Minibinder design against enterobactin synthase component D

A tryptophan on a helix of enterobactin synthase component D, from Bacteroidales, sat at the site covered here, where it met side chains from different helices of a 68-residue minibinder. The structures and binding effects were all computed rather than measured, so they may be mistaken.

Target sequence (possibly a single domain of the protein): MPLFLKDKTSSCQWGVWKTDETPEELLAMLPHAERYQEAVQSFKSEHRRVEWMAVRVLLYTLLGEDKTIAYYSGGKPYLADASASLSISHTKGYVAVVLGPWGKEVGVDVEQYSERVRKVAHKYMREDEEADVFQGTDTWSLLLHWSAKETIFKCLNTSEVDFRNHMRIMPFAVDKEGAFSAEEYRTPEKRRFTIRYFIFADFVLTLSL

Starting binder: MFSDTLLDAIYLVMLMTGYDGDPDEAYERLKEFLKAIAAGDADDDADDDERYRRRRYYYYLMSVLREQ

Predicted starting complex, target first:
């Protein structure tokens, strides 16, 4: 199913699109495909074209309107009309979008399941963090820790973040979905986060709403 | 043969970019990634999502490379 997930709270909404279409098929899902053809043709790879288009199709599906994504000087995306806060993520096979009230920082991350996270876990996992076993392996927990730190990072207004030293995920028992607490130590605010998460067949989703 | 620090950086870039190919070839990807960051906003061929991703990870990747 192209639209894999669509959900909301009272103030935020979000979705996941399973990327299975050609760029031409995705263009056809938008009311004004001509607005996107020049940008799509500028990408060198079909993979990039699909990802870029799927984000726009998902955004249109969530809003019911064909709104423009713009970028701050640091490259962070936002809605050009400032009608909502925006966060975007993509991984092999999936794109995700979160919308929240303008002025509220939201974050989203999707990560395809891979054992490769184990090779680098020691660089982003702290000694005071714990991985839990889910479905016979702690790899899901390791991936959720990485994904949560990506989500938190998107909510910080700085790129100078060390994933191990500047962020801590509090211990949590892994299930198919849930929430956990986290802290960041990089900004003067020393922010605390509640991260919602979901484990699906071959990927994870984390959200800061 | 790569040092432990270089291997860590290689696997980190693989995780950051979703590259699931051969780690032995991933050293060239690390070099390409670092060159792309150095090109920054001057590289008009990169889209804004790619520039944002590069900028977001630069500090952290350099922190890992400076370890030992």
């Amino acid at each position: 199913m192209p639209l894999f997930l669509k959900d909301k709270t009272s103030s935020c909404q979000w979705g996941v699109w399973k990327t299975d279409e050609t760029p031409e098929e995705l263009l056809a899902m938008l009311p004004h495909a001509e607005r996107y053809q020049e940008a799509v043709q500028s990408f060198k790879s079909e993979h990039r074209r699909v990802e870029w288009m799927a984000v726009r199709v998902l955004l249109y599906t969530l809003l019911g309107e064909d709104k423009t994504i713009a970028y701050y000087s640091g490259g962070k995306p936002y809605l050009a009309d400032a009608s909502a806060s925006l966060s975007i993520s993509h991984t092999k096979g999936y794109v995700a979008v979160v919308l929240g009230p303008w002025g509220k920082e939201v974050g989203v991350d999707v990560e395809q399941y891979s054992e490769r996270v184990r090779k680098v876990a020691h660089k982003y996992m702290r000694e005071d963090e714990e991985a839990d076993v889910f479905q016979g392996t702690d790899t899901w927990s390791l991936l959720l820790h990485w994904s949560a730190k990506e989500t938190i990072f998107k909510c910080l207004n700085t790129s100078e973040v060390d994933f191990r030293n500047h962020m801590r995920i509090m211990p949590f028992a892994v299930d198919k979905e849930g929430a956990f607490s986290a802290e960041e130590y990089r900004t003067p605010e020393k922010r605390r986060f509640t991260i919602r998460y979901f484990i699906f067949a071959d990927f994870v989703l984390t959200l800061s709403l | 043969m790569f040092s432990d620090t270089l291997l860590d950086a290689i696997y980190l870039v693989m995780l950051m970019t979703g590259y699931d190919g051969d780690p032995d070839e991933a050293y060239e990807r690390l070099k390409e990634f670092l060159k792309a960051i150095a090109a920054g906003d001057a590289d008009d061929d990169a889209d804004d999502d790619e520039r944002y991703r590069r900028r977001r990870y630069y500090y952290y990747l350099m922190s890992v490379l400076r370890e030992q």

The binder's first helix lay against target residues from Arg116 to Lys123 and against the tryptophan, Trp146. Its third helix ran from target Tyr71 past Phe153 to Phe163, preceded by an acidic loop near target Lys44 and Arg48. Every edit was made to the binder, and each design was compared with the baseline, the best design up to that point.

Y59W, in the third helix, left predicted binding about unchanged. Tyr59 had rested on target Glu160 and Val161, and tryptophan kept those contacts while reaching Asp162. Binder Ser63 lost its hydrogen bond to that aspartate, so gains and losses may have balanced.

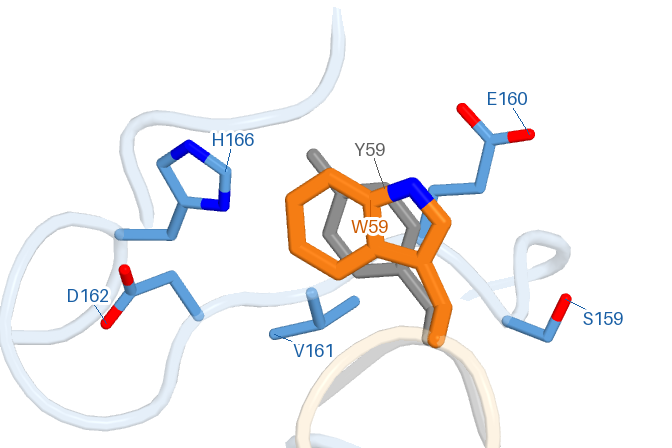
Y59W near target Glu160, Val161 and Asp162, with the old side chain in gray, the new one in orange and target residues in blue. In every panel, a dashed line is a polar contact in that particular model; only those that persist from model to model count as bonds in the text.

With S63R, a turn further along, predicted affinity fell. The serine's hydrogen bond to target Asp162 became a salt bridge. The contacts did not explain the drop, though an exposed ion pair may not repay the cost of ordering a long side chain.

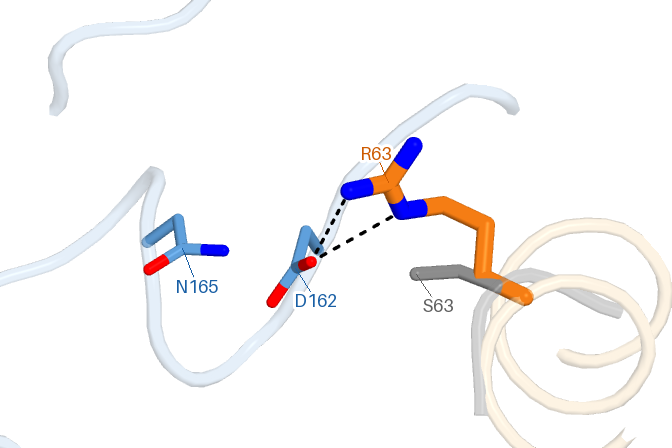
S63R beside target Asp162 and Asn165.

D48P improved predicted binding and became the baseline. Proline lay against target Tyr71, as the aspartate had, while binder Asp47 and Asp49 gained packing on target Arg48. Proline suits the beginning of a helix and may have steadied this end of the third one.

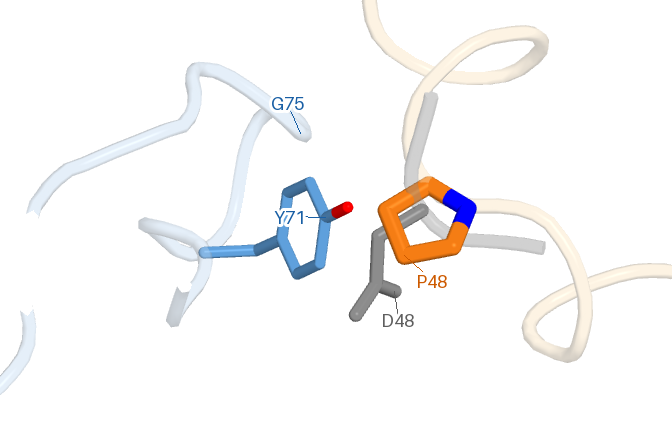
D48P with target Tyr71 and Gly75.

Y52W made no real difference to predicted affinity. Tyr52 had covered target Gly75, Lys76 and Pro77, with a backbone hydrogen bond to Gly74. Tryptophan kept all of this except the Pro77 contact, so the larger ring found nothing extra.

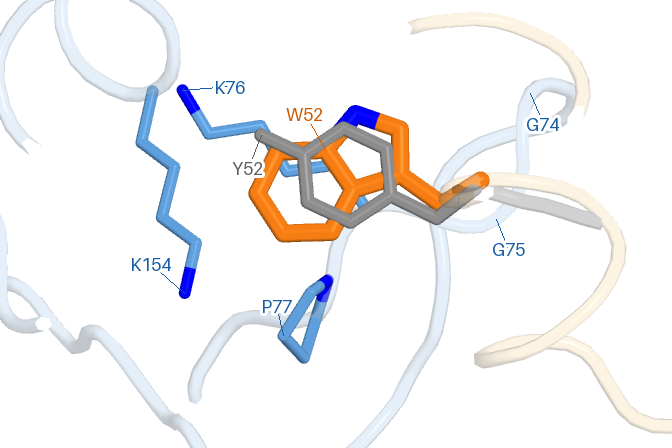
Y52W against target Gly74 to Pro77.

Predicted binding was reduced by D49E/Y52L/Y59A. Glu49 kept the salt bridge to target Arg48 and added contacts with target Arg56 and Tyr71. However, Leu52 lost target Pro77 and the backbone bond to Gly74, and Ala59 met Ser159 in place of Glu160 and Val161. Removing the aromatic rings may have outweighed the new polar contacts, although the edits were not separated.

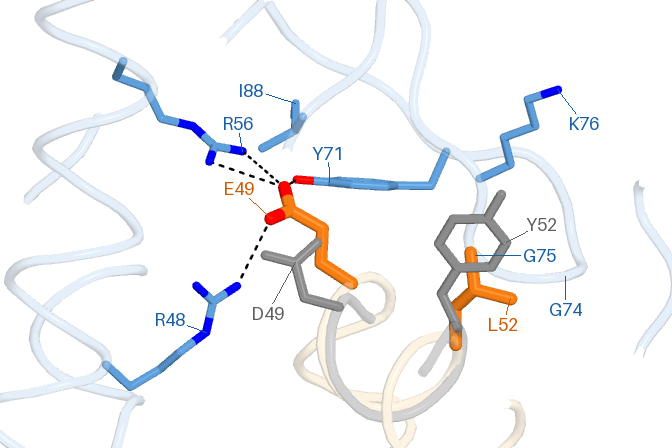
D49E/Y52L among target Arg48, Arg56, Tyr71 and Gly74 to Lys76.

After Y60W, predicted affinity stayed roughly level. Tyr60 had packed on target Asp162 and Phe163 and hydrogen-bonded to the Lys123 backbone. Tryptophan gave up that bond but added packing on Lys123, Tyr124 and Trp146, while binder Leu12 came away from Trp146. The trade appeared even.

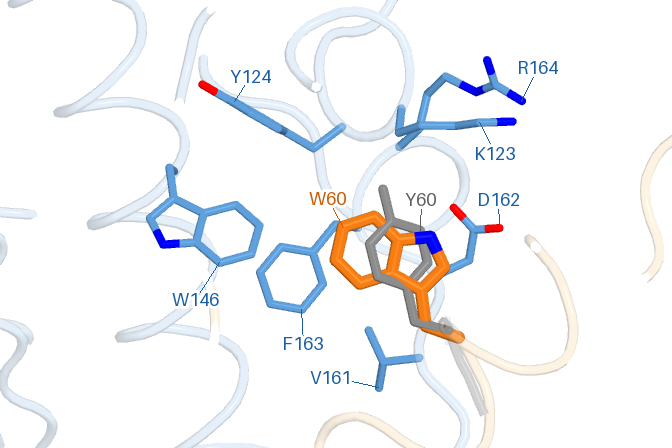
Y60W among target Lys123, Tyr124, Trp146 and Phe163.

D47I/Y60E/E67T made predicted affinity fall steeply, and the binder could not be placed reliably. Asp47 had paired with target Arg48, Glu67 with Lys123 and Arg164, and Tyr60 had lain on Phe163. Losing those salt bridges or putting a charge into an aromatic patch could each have contributed.

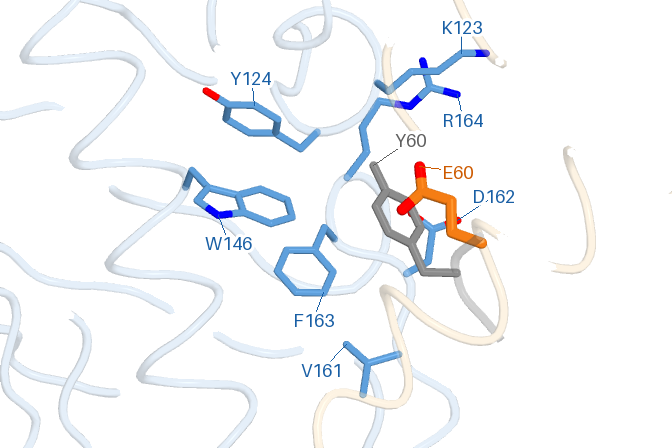
Y60E overlaid on the baseline's pose, near target Tyr124, Trp146 and Phe163.

For Y59E, predicted binding was greatly reduced, and no dependable pose emerged. The edit replaced the ring on target Glu160 and Val161 with a carboxylate. With target Asp162 also nearby, charge repulsion probably compounded the lost packing.

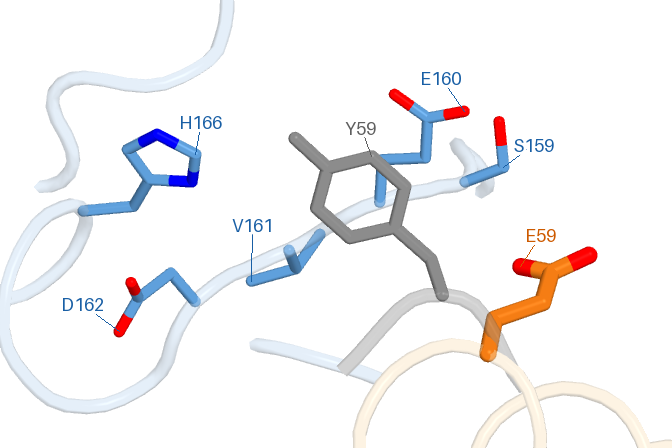
Y59E near target Glu160, Val161 and Asp162.

Predicted affinity rose with D49Q/Y52W/Y60W, which became the baseline. Gln49 left target Arg48 to pack on Pro77 and Ile88 and form a backbone hydrogen bond with Gly75. Trp52 covered target Gly74 to Pro77, and Trp60 lay among Tyr124, Trp146 and Phe163. Binder Glu50 also gained a hydrogen bond to target His90, and binder Arg56 exchanged its Glu150 salt bridge for a bond to the Phe153 backbone. Each tryptophan had been neutral alone, which suggested Gln49 or the combination, but D49Q was never tried separately.

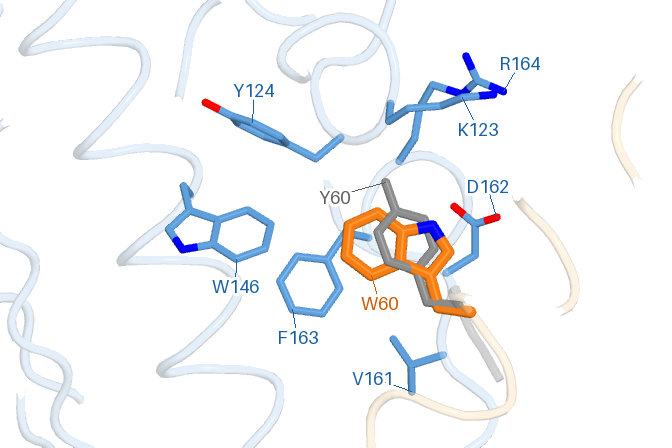
Y60W, from D49Q/Y52W/Y60W, with target Lys123, Tyr124, Trp146 and Phe163.

D20E/D45L/D47K, all in loops, sharply reduced predicted binding. Glu20 preserved a salt bridge to target Lys92. Asp45 and Asp47 had both paired with target Arg48, whereas Leu45 had no lasting contact and Lys47 kept only Phe43. Stripping negative charge from around Arg48 was the likeliest cause, though no edit was isolated.

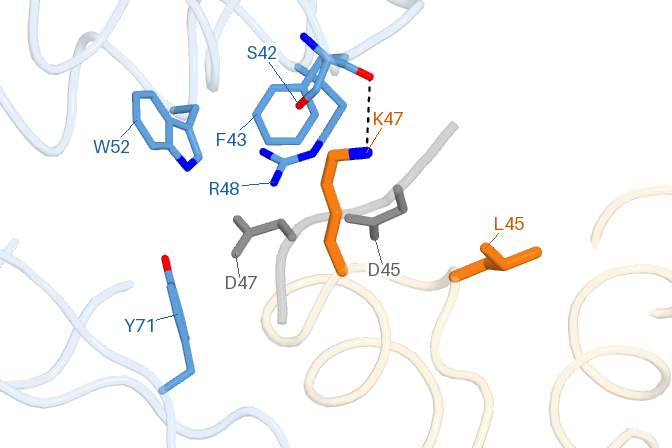
D45L/D47K near target Phe43, Arg48 and Trp52.

L15F, in the first helix, lowered predicted affinity. Leu15 had fitted against target Val117 and Trp146. Phenylalanine also touched Arg116 and Val120, but binder Leu12 lost Trp146 and binder Asp20 lost Lys92. The ring may have been too bulky for its neighbors to stay seated.

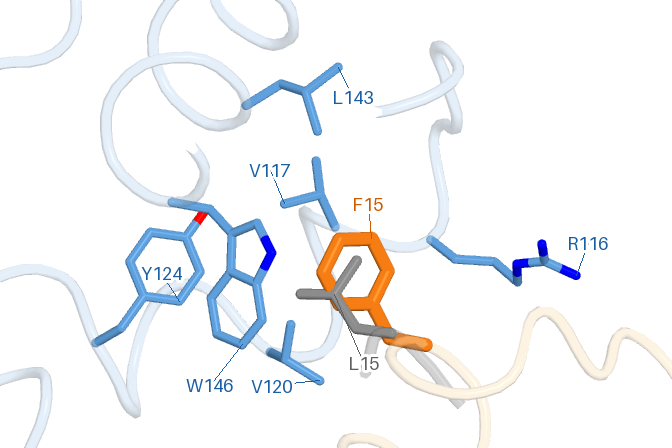
L15F among target Arg116, Val117, Val120 and Trp146.

When Y59E was made on the current baseline, predicted affinity fell a long way. Glutamate only grazed target Ser159, having lost the tyrosine's contacts with Glu160 and Val161. This again suggested that the acidic target loop disfavored another negative charge.

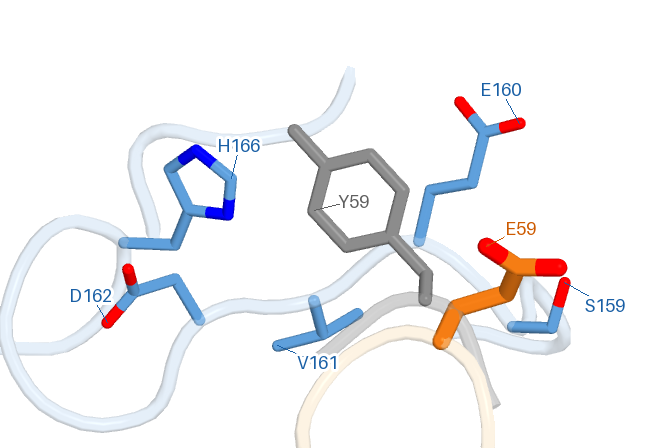
Y59E beside target Ser159, Glu160 and Val161.

D43R reduced predicted binding. Asp43, in the binder's acidic loop, had formed a salt bridge with target Lys44, and arginine found no stable partner, as might be expected beside a positive charge. Further away, binder Arg56 lost hydrogen bonds to the backbone of target Leu156 and Thr158.

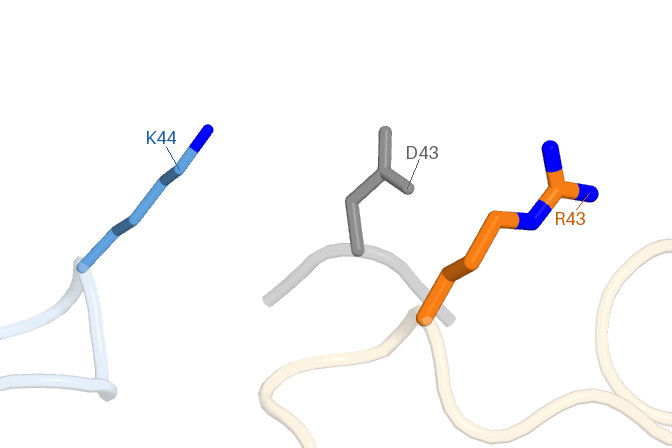
D43R beside target Lys44.

With Y59D, predicted affinity went down. The tyrosine's packing on target Glu160 and Val161 disappeared, and the aspartate sat close to the like charge of Glu160. The shorter acid apparently shared glutamate's problem, although the loss was smaller.

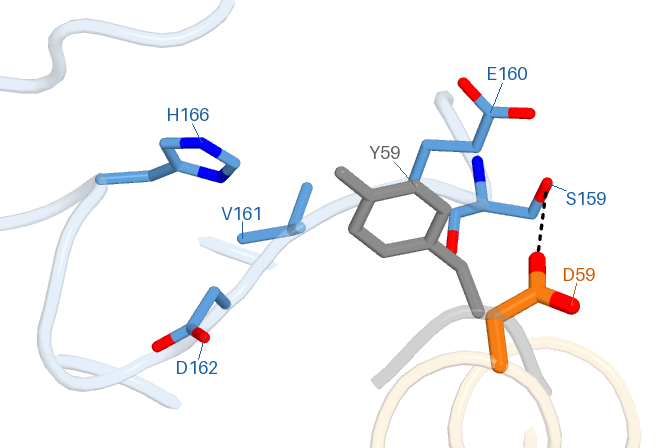
Y59D near target Glu160, Val161 and Asp162.

M14R raised predicted affinity and was carried forward as the baseline. Like the methionine, Arg14 in the first helix packed on target Arg116. Binder Asp20 switched its salt bridge from target Lys92 to Arg116, and the backbone of binder Gly18 gained a hydrogen bond there. Arginines can stack despite their charge, but the benefit may have come from these rearranged neighbors.

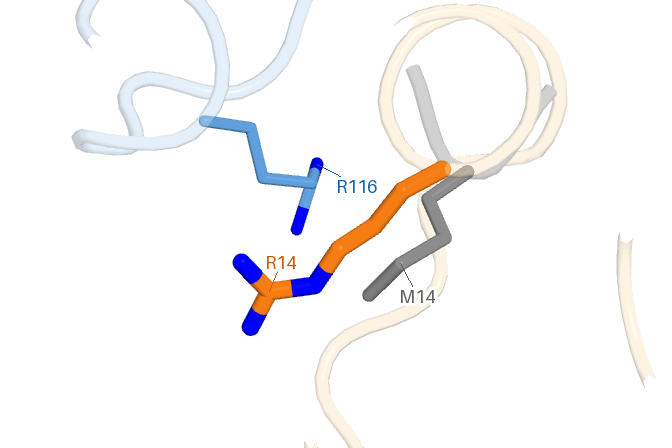
M14R alongside target Arg116.

Predicted binding was much reduced by R56M. In the middle of the third helix, binder Arg56 had hydrogen-bonded to the backbone of target Phe153 and Thr158 and packed on Phe153 and Ser159. Methionine kept only the Phe153 packing. Its side chain cannot donate hydrogen bonds, which probably explained the loss.

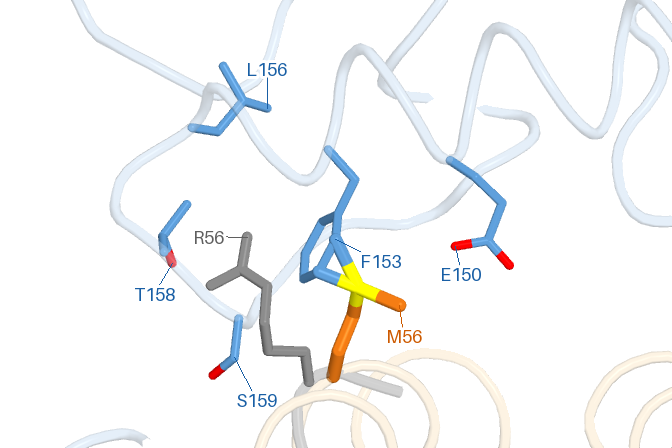
R56M near target Phe153, Thr158 and Ser159.

V64T improved predicted binding and became the baseline. Val64, late in the third helix, had packed on target Lys123. Threonine, similar in shape, kept that packing and added a hydrogen bond. Its hydroxyl plausibly suited the lysine better, even though binder Asp8 lost its salt bridge to the same residue.

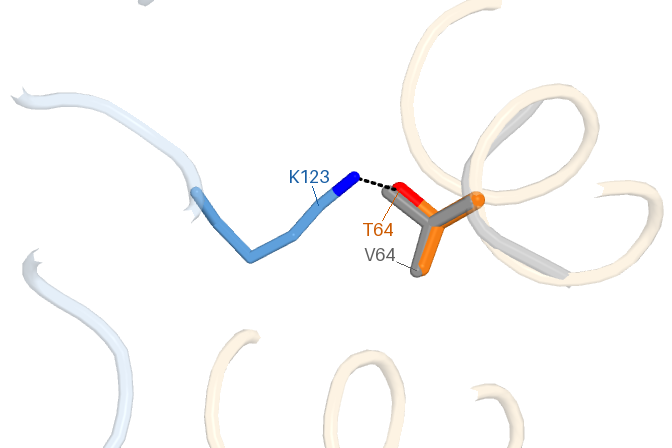
V64T against target Lys123.

The best design overall carried M14R/D48P/D49Q/Y52W/Y60W/V64T. Its predicted affinity was far above the starting binder's, and its interface was modelled with confidence.

Final binder: MFSDTLLDAIYLVRLMTGYDGDPDEAYERLKEFLKAIAAGDADDDADPQERWRRRRYYYWLMSTLREQ

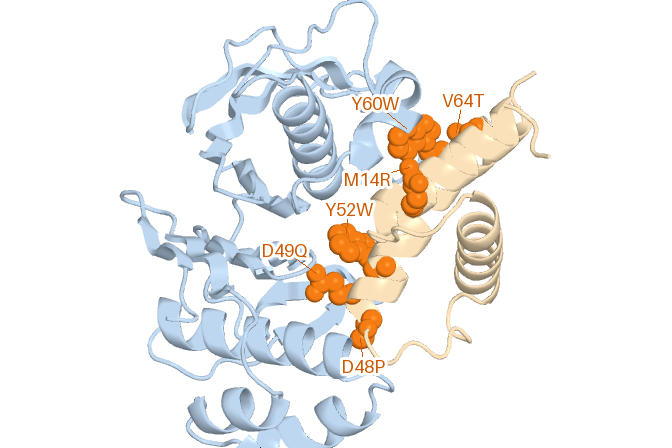
The final complex, with the target in pale blue, the binder in pale orange and the side chains that differ from the start as orange spheres.

For this target, the predictions favored a third helix with arginine at binder position 56, bonding to the target backbone at Phe153 and Thr158, and aromatic side chains around it. Position 52 covered target Gly74 to Pro77, position 59 lay on Glu160 and Val161, and position 60 met Phe163. Tyrosine and tryptophan did about equally well at each when swapped singly. Proline was favored at 48 and threonine at 64, while glutamine at 49 was supported only in combination with the tryptophans.

In the first helix, the predictions preferred leucine at 15 against target Val117 and Trp146, and arginine at 14 beside target Arg116. They also favored keeping the binder's loop acidic at 43, and probably at 45 and 47, opposite target Lys44 and Arg48. They disfavored acids at 59, phenylalanine at 15, arginine at 43 or 63, and methionine at 56.